Client: The target is a cupin domain-containing protein from Actinomycetes.

Target sequence: MRKLSLDALARHLAAHAATASSGRSAETVYGGHDHVLRQTLMVLQAGQSTAEHVGPGEATVYILRGRLRVVADQASWDGRGGDLIALPRTRHRIDAVADTVALLTVASY

Starting minibinder: VTREELEAEFARDDSTDPFDLWMAFMMLQLNADPEERQALMEVKEEAEAKGEKYLSGMTVKELYERYQRRLEEVRRRQ

This is the structural model for those sequences.
């Protein structure tokens, strides 16, 4: 499929997050073993976070709705709907300050 | 793709590509409940203690198997 509604998928993921009781849900919307580019839609309820990690390549996060904070050892970056944050290559996590829908894009080369 | 379908794919994925391992770990932990997330973190920490950066040196299948075994242990402790 060449077109996907991220708003529709976010509603679907929010329903899954509610039933799973974790407050987080995600789905890869582009990519696979044979692609260098991968995009993942994340739904995070307020107060939820990704695990702290170091990614294997360059990455950005685009906030469709809500508010999040990217936290690295010595710095943090806040974003709200409409913002794009380039993720650090160092160990970091993403904290949802409010209920948030975000698109993670990762490239590995 | 349902969570069950995704995990079934991981359970048979022979890839050793660090990117595929990282993506599998990320997808599992983002969708995890507290016990599942604890098990995933323990597997990651154990691998890092052995010098397995980015969980390298195993297949996605092996990552998933280590996680499932650790999840059984975590559930027994609760």
């Amino acid at each position: 499929m060449r077109k996907l509604s991220l708003d529709a998928l976010a509603r679907h993921l929010a329903a899954h997050a509610a039933t799973a009781s974790s407050g987080r849900s995600a789905e890869t919307v582009y990519g696979g073993h044979d692609h260098v580019l991968r995009q993942t839609l994340m739904v995070l309820q307020a107060g939820q976070s990704t695990a702290e990690h170091v990614g294997p390549g360059e990455a950005t996060v685009y906030i469709l709705r809500g508010r999040l904070r990217v936290v690295a050892d010595q710095a943090s970056w806040d974003g709200r709907g409409g913002d794009l944050i380039a993720l650090p290559r160092t160990r970091h996590r993403i904290d949802a300050v409010a209920d948030t829908v975000a698109l993670l894009t990762v490239a590995s080369y | 793709v349902t969570r069950e379908e995704l995990e079934a794919e991981f359970a048979r994925d022979d890839s050793t590509d660090p990117f595929d391992l990282w993506m599998a770990f990320m997808m599992l932990q983002l969708n995890a409940d507290p016990e599942e997330r604890q098990a995933l973190m323990e597997v990651k920490e154990e691998a890092e203690a052995k010098g397995e950066k980015y969980l390298s040196g195993m297949t996605v299948k092996e990552l998933y198997e280590r996680y499932q075994r650790r999840l059984e242990e975590v559930r027994r402790r609760q």

Consultant: All structures and binding changes here are computational predictions, not observations.

Client: What does the binder mutation W22K do?

Consultant: It is predicted to be neutral, so the parent stays. W22, in helix 2, lies against target H53, G55, P56 and V106. Lysine instead hydrogen-bonds to the target's A26 backbone, but the binder docks differently, so this does not show that lysine suits the original site.

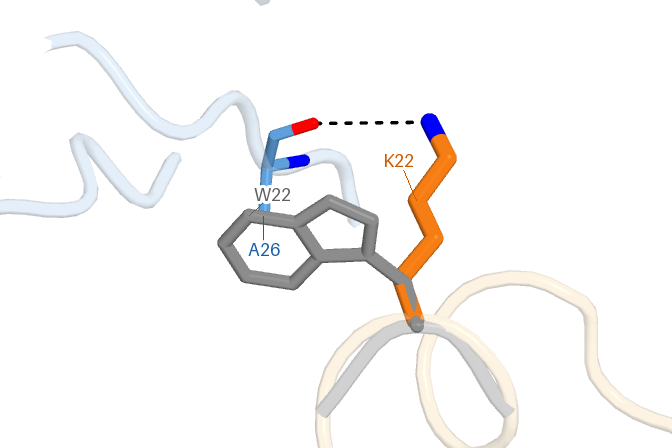
W22K near target A26, with the old binder superposed on the new pose; the old side chain is gray, the new orange and target residues blue. These views use one predicted model apiece and draw its polar contacts as dashes; the discussion ignores those that don't recur across predictions.

Client: And A32Y with E48D?

Consultant: Predicted affinity falls, and both are dropped. Loop residue A32 hydrogen-bonds through its backbone to target R24, while E48 only grazes target R91. The variant cannot be placed reliably. Tyrosine may crowd the loop, though the two effects are not separated.

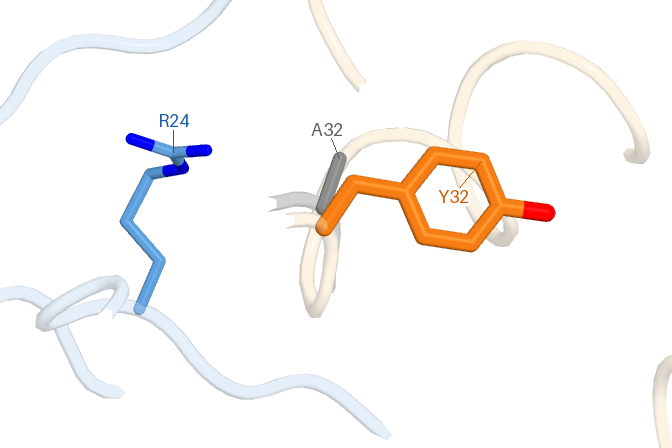
A32Y beside target R24, overlaid on the parent's pose.

Client: How does R37Y fare?

Consultant: Predicted binding is improved, making this the parent. R37, in helix 3, hydrogen-bonds to the backbone of target S49 and T50, but sits near the positively charged target R24. Tyrosine gives up those bonds and still rests against R24, so relief of charge repulsion plausibly explains the gain. Elsewhere, binder D13 and F19 gain packing against target H33 and A107, respectively, while L30 loses its backbone bond to R24.

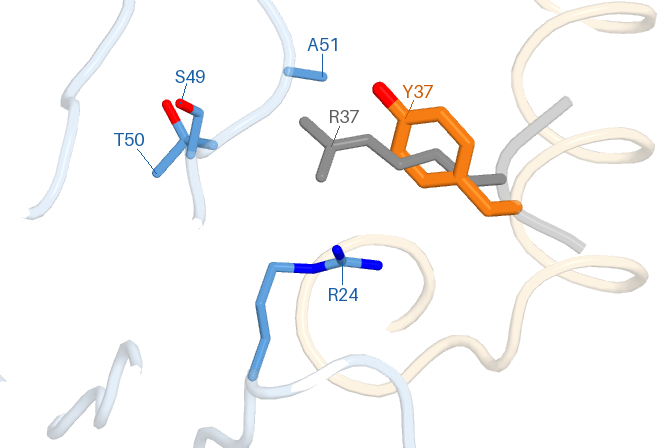
R37Y with target R24, S49, T50 and A51.

Client: What about L30P?

Consultant: The calculation disfavors it, so leucine stays. L30 nestles against target A26 and T50, whereas the proline variant has no dependable pose. Proline lacks a backbone amide hydrogen and may distort helix 2.

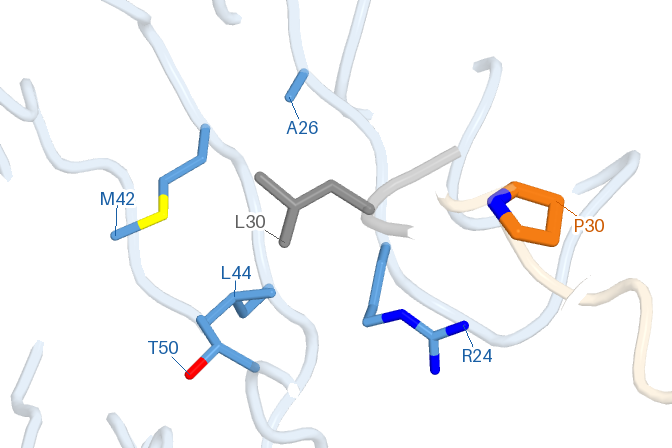
L30P on the parent's pose, near target A26, M42 and T50.

Client: And Q29N together with L30D?

Consultant: Predicted affinity falls sharply, and the parent stands. Q29 touches target T50 and A51 and hydrogen-bonds with R24 and A51. The variant's placement is uncertain. Asparagine may be too short, and aspartate may bury a charge where leucine offered a nonpolar surface.

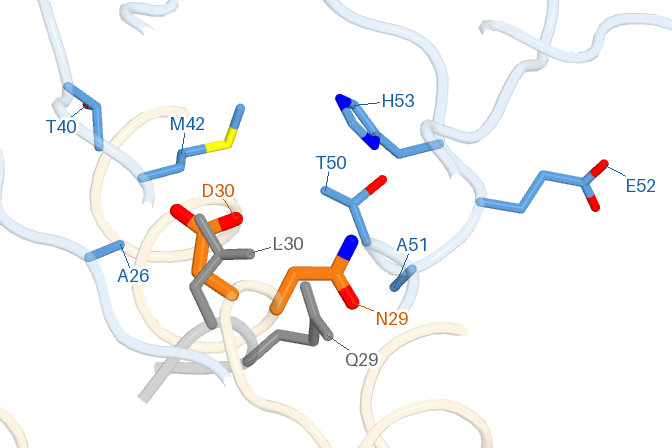
Q29N and L30D among target A26, M42, T50 and A51.

Client: What happens with M27D?

Consultant: It is predicted to be deleterious and is discarded. M27, in helix 2, lies along target strand residues A26 and E27. No reliable complex emerges with aspartate, which probably packs less well and may be repelled by E27.

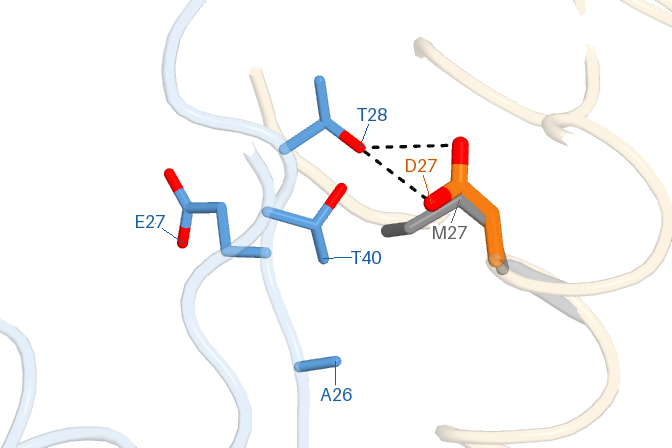
M27D with target A26, E27, T28 and T40.

Client: How about P18L with W22N?

Consultant: Predicted binding is greatly reduced, so neither is kept. Binder P18 only brushes target P56, whereas W22 covers the surrounding patch and, in this parent, hydrogen-bonds to target H53. The new contacts are uncertain. Losing the ring is a plausible cost, but P18L may contribute.

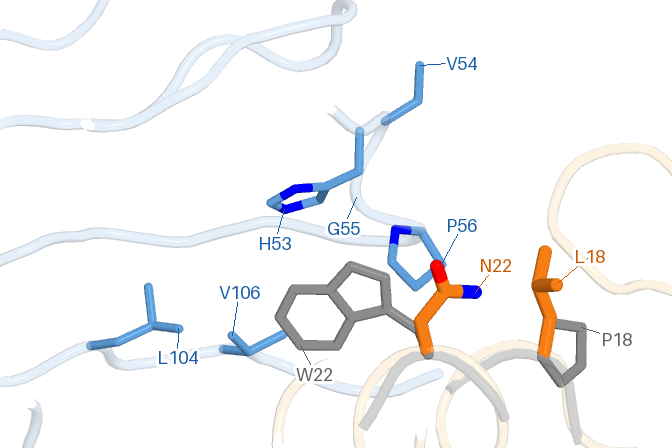
P18L and W22N on the parent's pose, near target H53, P56 and V106.

Client: What comes of D13S plus Q29P?

Consultant: The pair is strongly disfavored by the calculation and is dropped. Binder loop residue D13 hydrogen-bonds to target H33, and Q29 links target R24 and A51. Without a trustworthy pose, I can only infer that proline disrupts helix 2 or that serine loses the H33 contact.

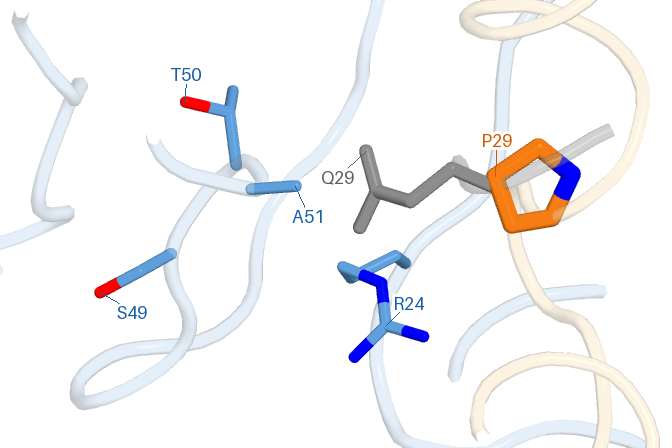
Q29P on the parent's pose, beside target R24, T50 and A51.

Client: And M27V with A32W?

Consultant: Predicted affinity decreases steeply, leaving the parent in place. The binder's A32 backbone bonds to target S22 and R24, a close approach that may leave no room for tryptophan. Valine is also shorter than methionine and less suited to a helix. The variant docks too uncertainly to tell which matters.

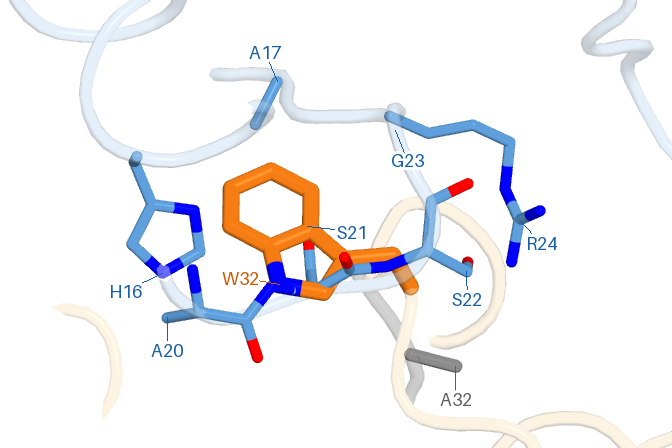
A32W on the parent's pose, near target S21, S22, G23 and R24.

Client: What do W22Q and M27Y do together?

Consultant: They are predicted to be deleterious and are not retained. No clear binding mode appears. Glutamine removes the ring lying against target G55 and P56, while tyrosine may fit target A26 and E27 less easily than flexible methionine.

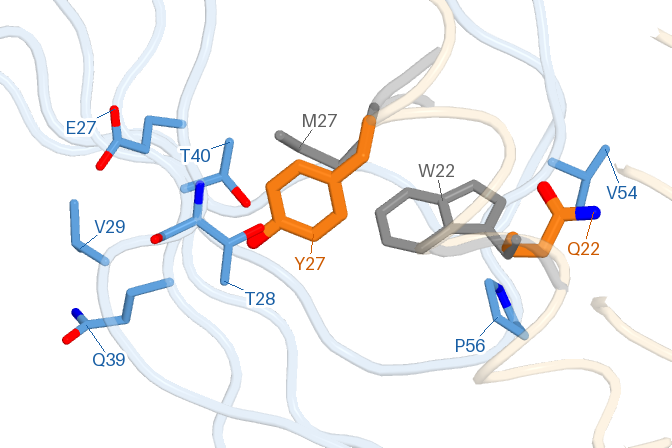
W22Q and M27Y on the parent's pose, with target E27, T28, V54 and P56.

Client: How does the trial of D20F and N31R go?

Consultant: Predicted binding is reduced, so the parent remains. D20 forms a salt bridge with target R38 and a hydrogen bond with target H33, while N31 bonds to the target's A26 backbone. The new arrangement is unresolved, but phenylalanine can make neither of aspartate's bonds, and arginine may be too long to replace asparagine.

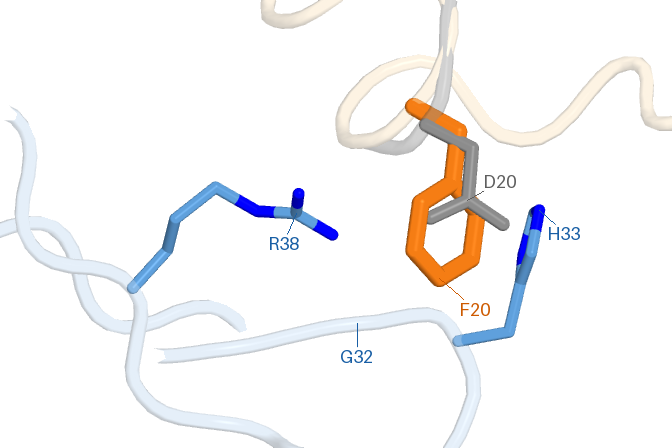
D20F with target G32, H33 and R38.

Client: What about Q29E?

Consultant: Predicted affinity rises, and this becomes the parent. Glutamate keeps the hydrogen bonds to target R24 and A51 and adds one to target H53, which binder F25 now also touches. A carboxylate with glutamine's reach seems well placed to accept a bond from that histidine.

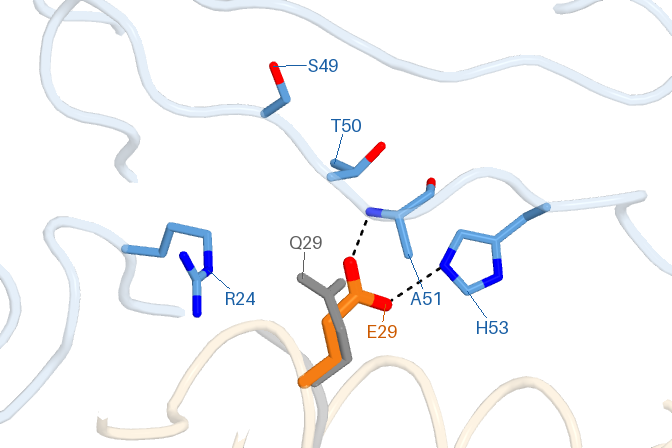
Q29E with target R24, T50, A51 and H53.

Client: And W22Y with K44R?

Consultant: The pair is predicted to be beneficial, and both carry forward. Y22 rests against target H53, G55 and P56, giving up tryptophan's H53 hydrogen bond and V106 contact. In helix 3, K44 sits near the like-charged target R91, whereas R44 bonds to the target's E52 backbone. Binder E48 loses a salt bridge to R91. Either mutation could supply the gain.

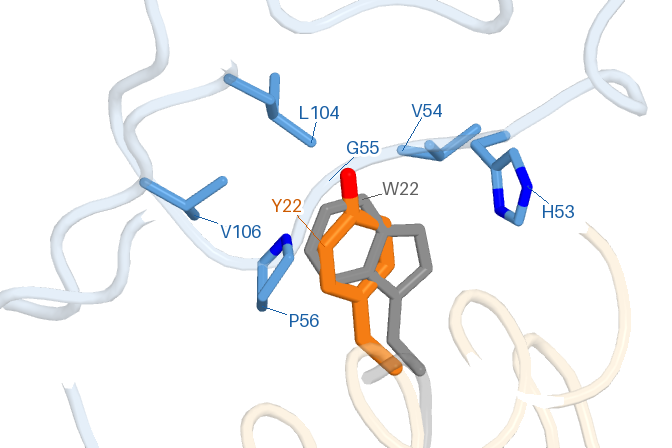
W22Y with target H53, G55, P56 and V106.

Client: What happens with F19W and Y22W?

Consultant: Predicted affinity decreases, so F19 and Y22 stay. F19, in helix 2, contacts target R38, P56 and V106 through S108. W19 reaches target G57 but loses R38, as does binder M23. W22 recovers its earlier contacts. Lost packing around R38 may be the cost, though neither mutation is isolated.

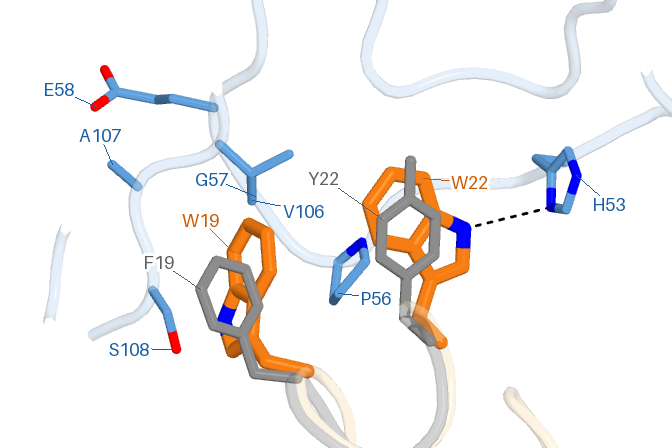
F19W and Y22W with target H53, P56, G57 and V106.

Client: And F19H alone?

Consultant: Predicted binding is essentially unchanged, and the parent is kept. Histidine still touches target R38, P56 and S108, trading V106 and A107 for a hydrogen bond to the P56 backbone. The polar gain may offset the lost packing.

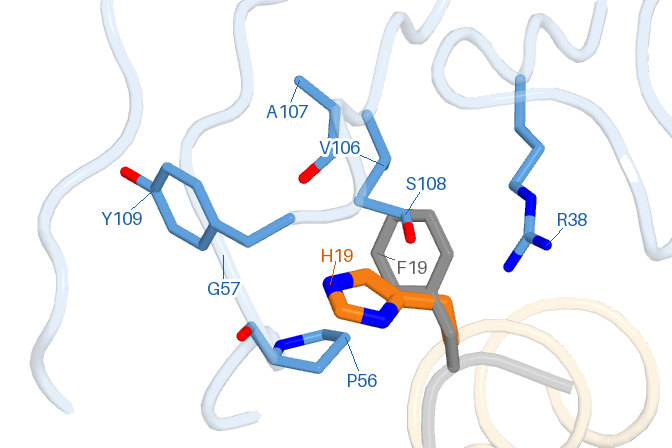
F19H with target R38, P56, V106 and S108.

Client: How about M27D with Y54V?

Consultant: The calculation strongly disfavors them, and both are dropped. D27 bonds to target T28 but loses methionine's packing against target A26 and E27. Shortening binder loop residue Y54 removes its contact with target V54. M27D alone is disfavored in an earlier parent, so it probably contributes here.

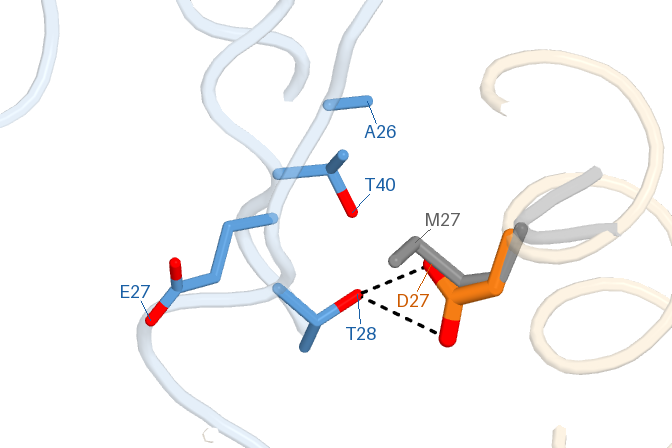
M27D beside target A26, E27, T28 and T40.

Client: What do F19L and Y54G do?

Consultant: Predicted affinity increases, giving a new parent. Leucine retains target R38, P56, V106 and S108, losing only A107, while glycine gives up the contact with target V54. The contacts do not explain the gain, and neither mutation can take sole credit.

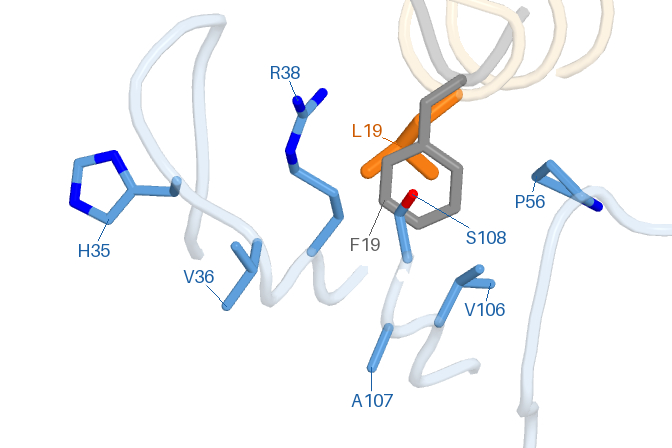
F19L with target R38, P56, V106 and S108.

Client: And E29A with P34D?

Consultant: Predicted binding is reduced, so neither is adopted. Alanine keeps the backbone bond to target R24 but loses glutamate's contacts with target T50, A51 and H53. Binder position 34 only skims target S21 with either residue. That suggests E29A is the cause, without proving it.

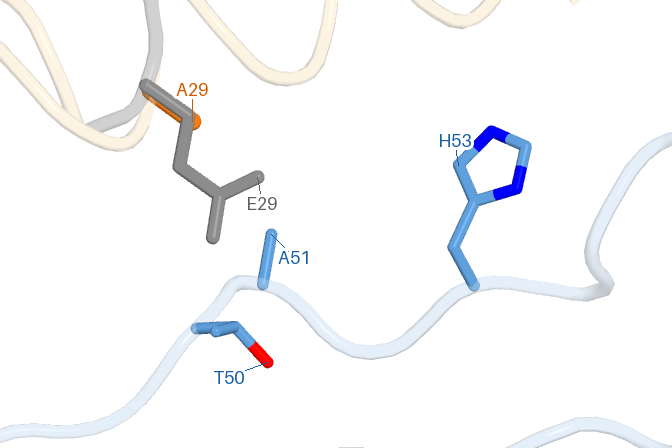
E29A with target T50, A51 and H53.

Client: Which design is best overall?

Consultant: The current parent, carrying F19L, W22Y, Q29E, R37Y, K44R and Y54G. Its predicted binding is greatly improved over the start, and its interface is modelled with confidence.

Final sequence: VTREELEAEFARDDSTDPLDLYMAFMMLELNADPEEYQALMEVREEAEAKGEKGLSGMTVKELYERYQRRLEEVRRRQ

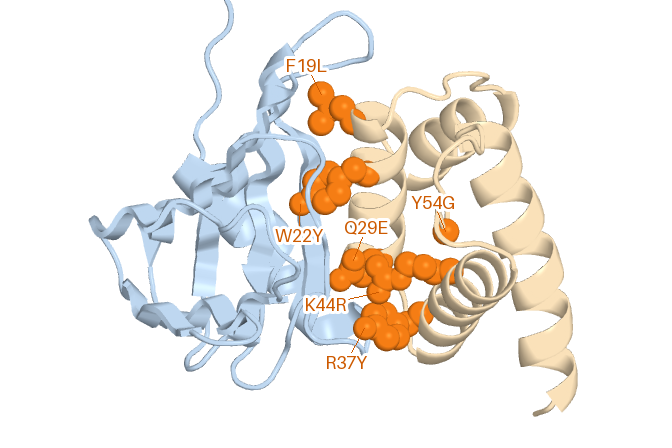
The final complex, with the target pale blue, the binder pale orange and side chains that differ from the start as orange spheres.

Client: What does this target want from a binder?

Consultant: The predictions favor an interface carried by helix 2. Position 29 prefers glutamate, reaching target A51 and H53, with nonpolar M27 and L30 against the strand around target A26. Position 19 accepts leucine, phenylalanine or histidine between target R38 and P56. Paired mutations suggest keeping an aromatic ring at 22 in this pose, aspartate at 20 for target H33 and R38, and a small residue at 32.

In helix 3, the predictions favor uncharged tyrosine over arginine at 37, near target R24, and arginine at 44 when combined with Y22. They argue against aspartate at 27 and proline at 30. With less certainty, because other mutations accompany them, they also disfavor tryptophan at 19, aspartate at 30, and proline or shorter side chains at 29.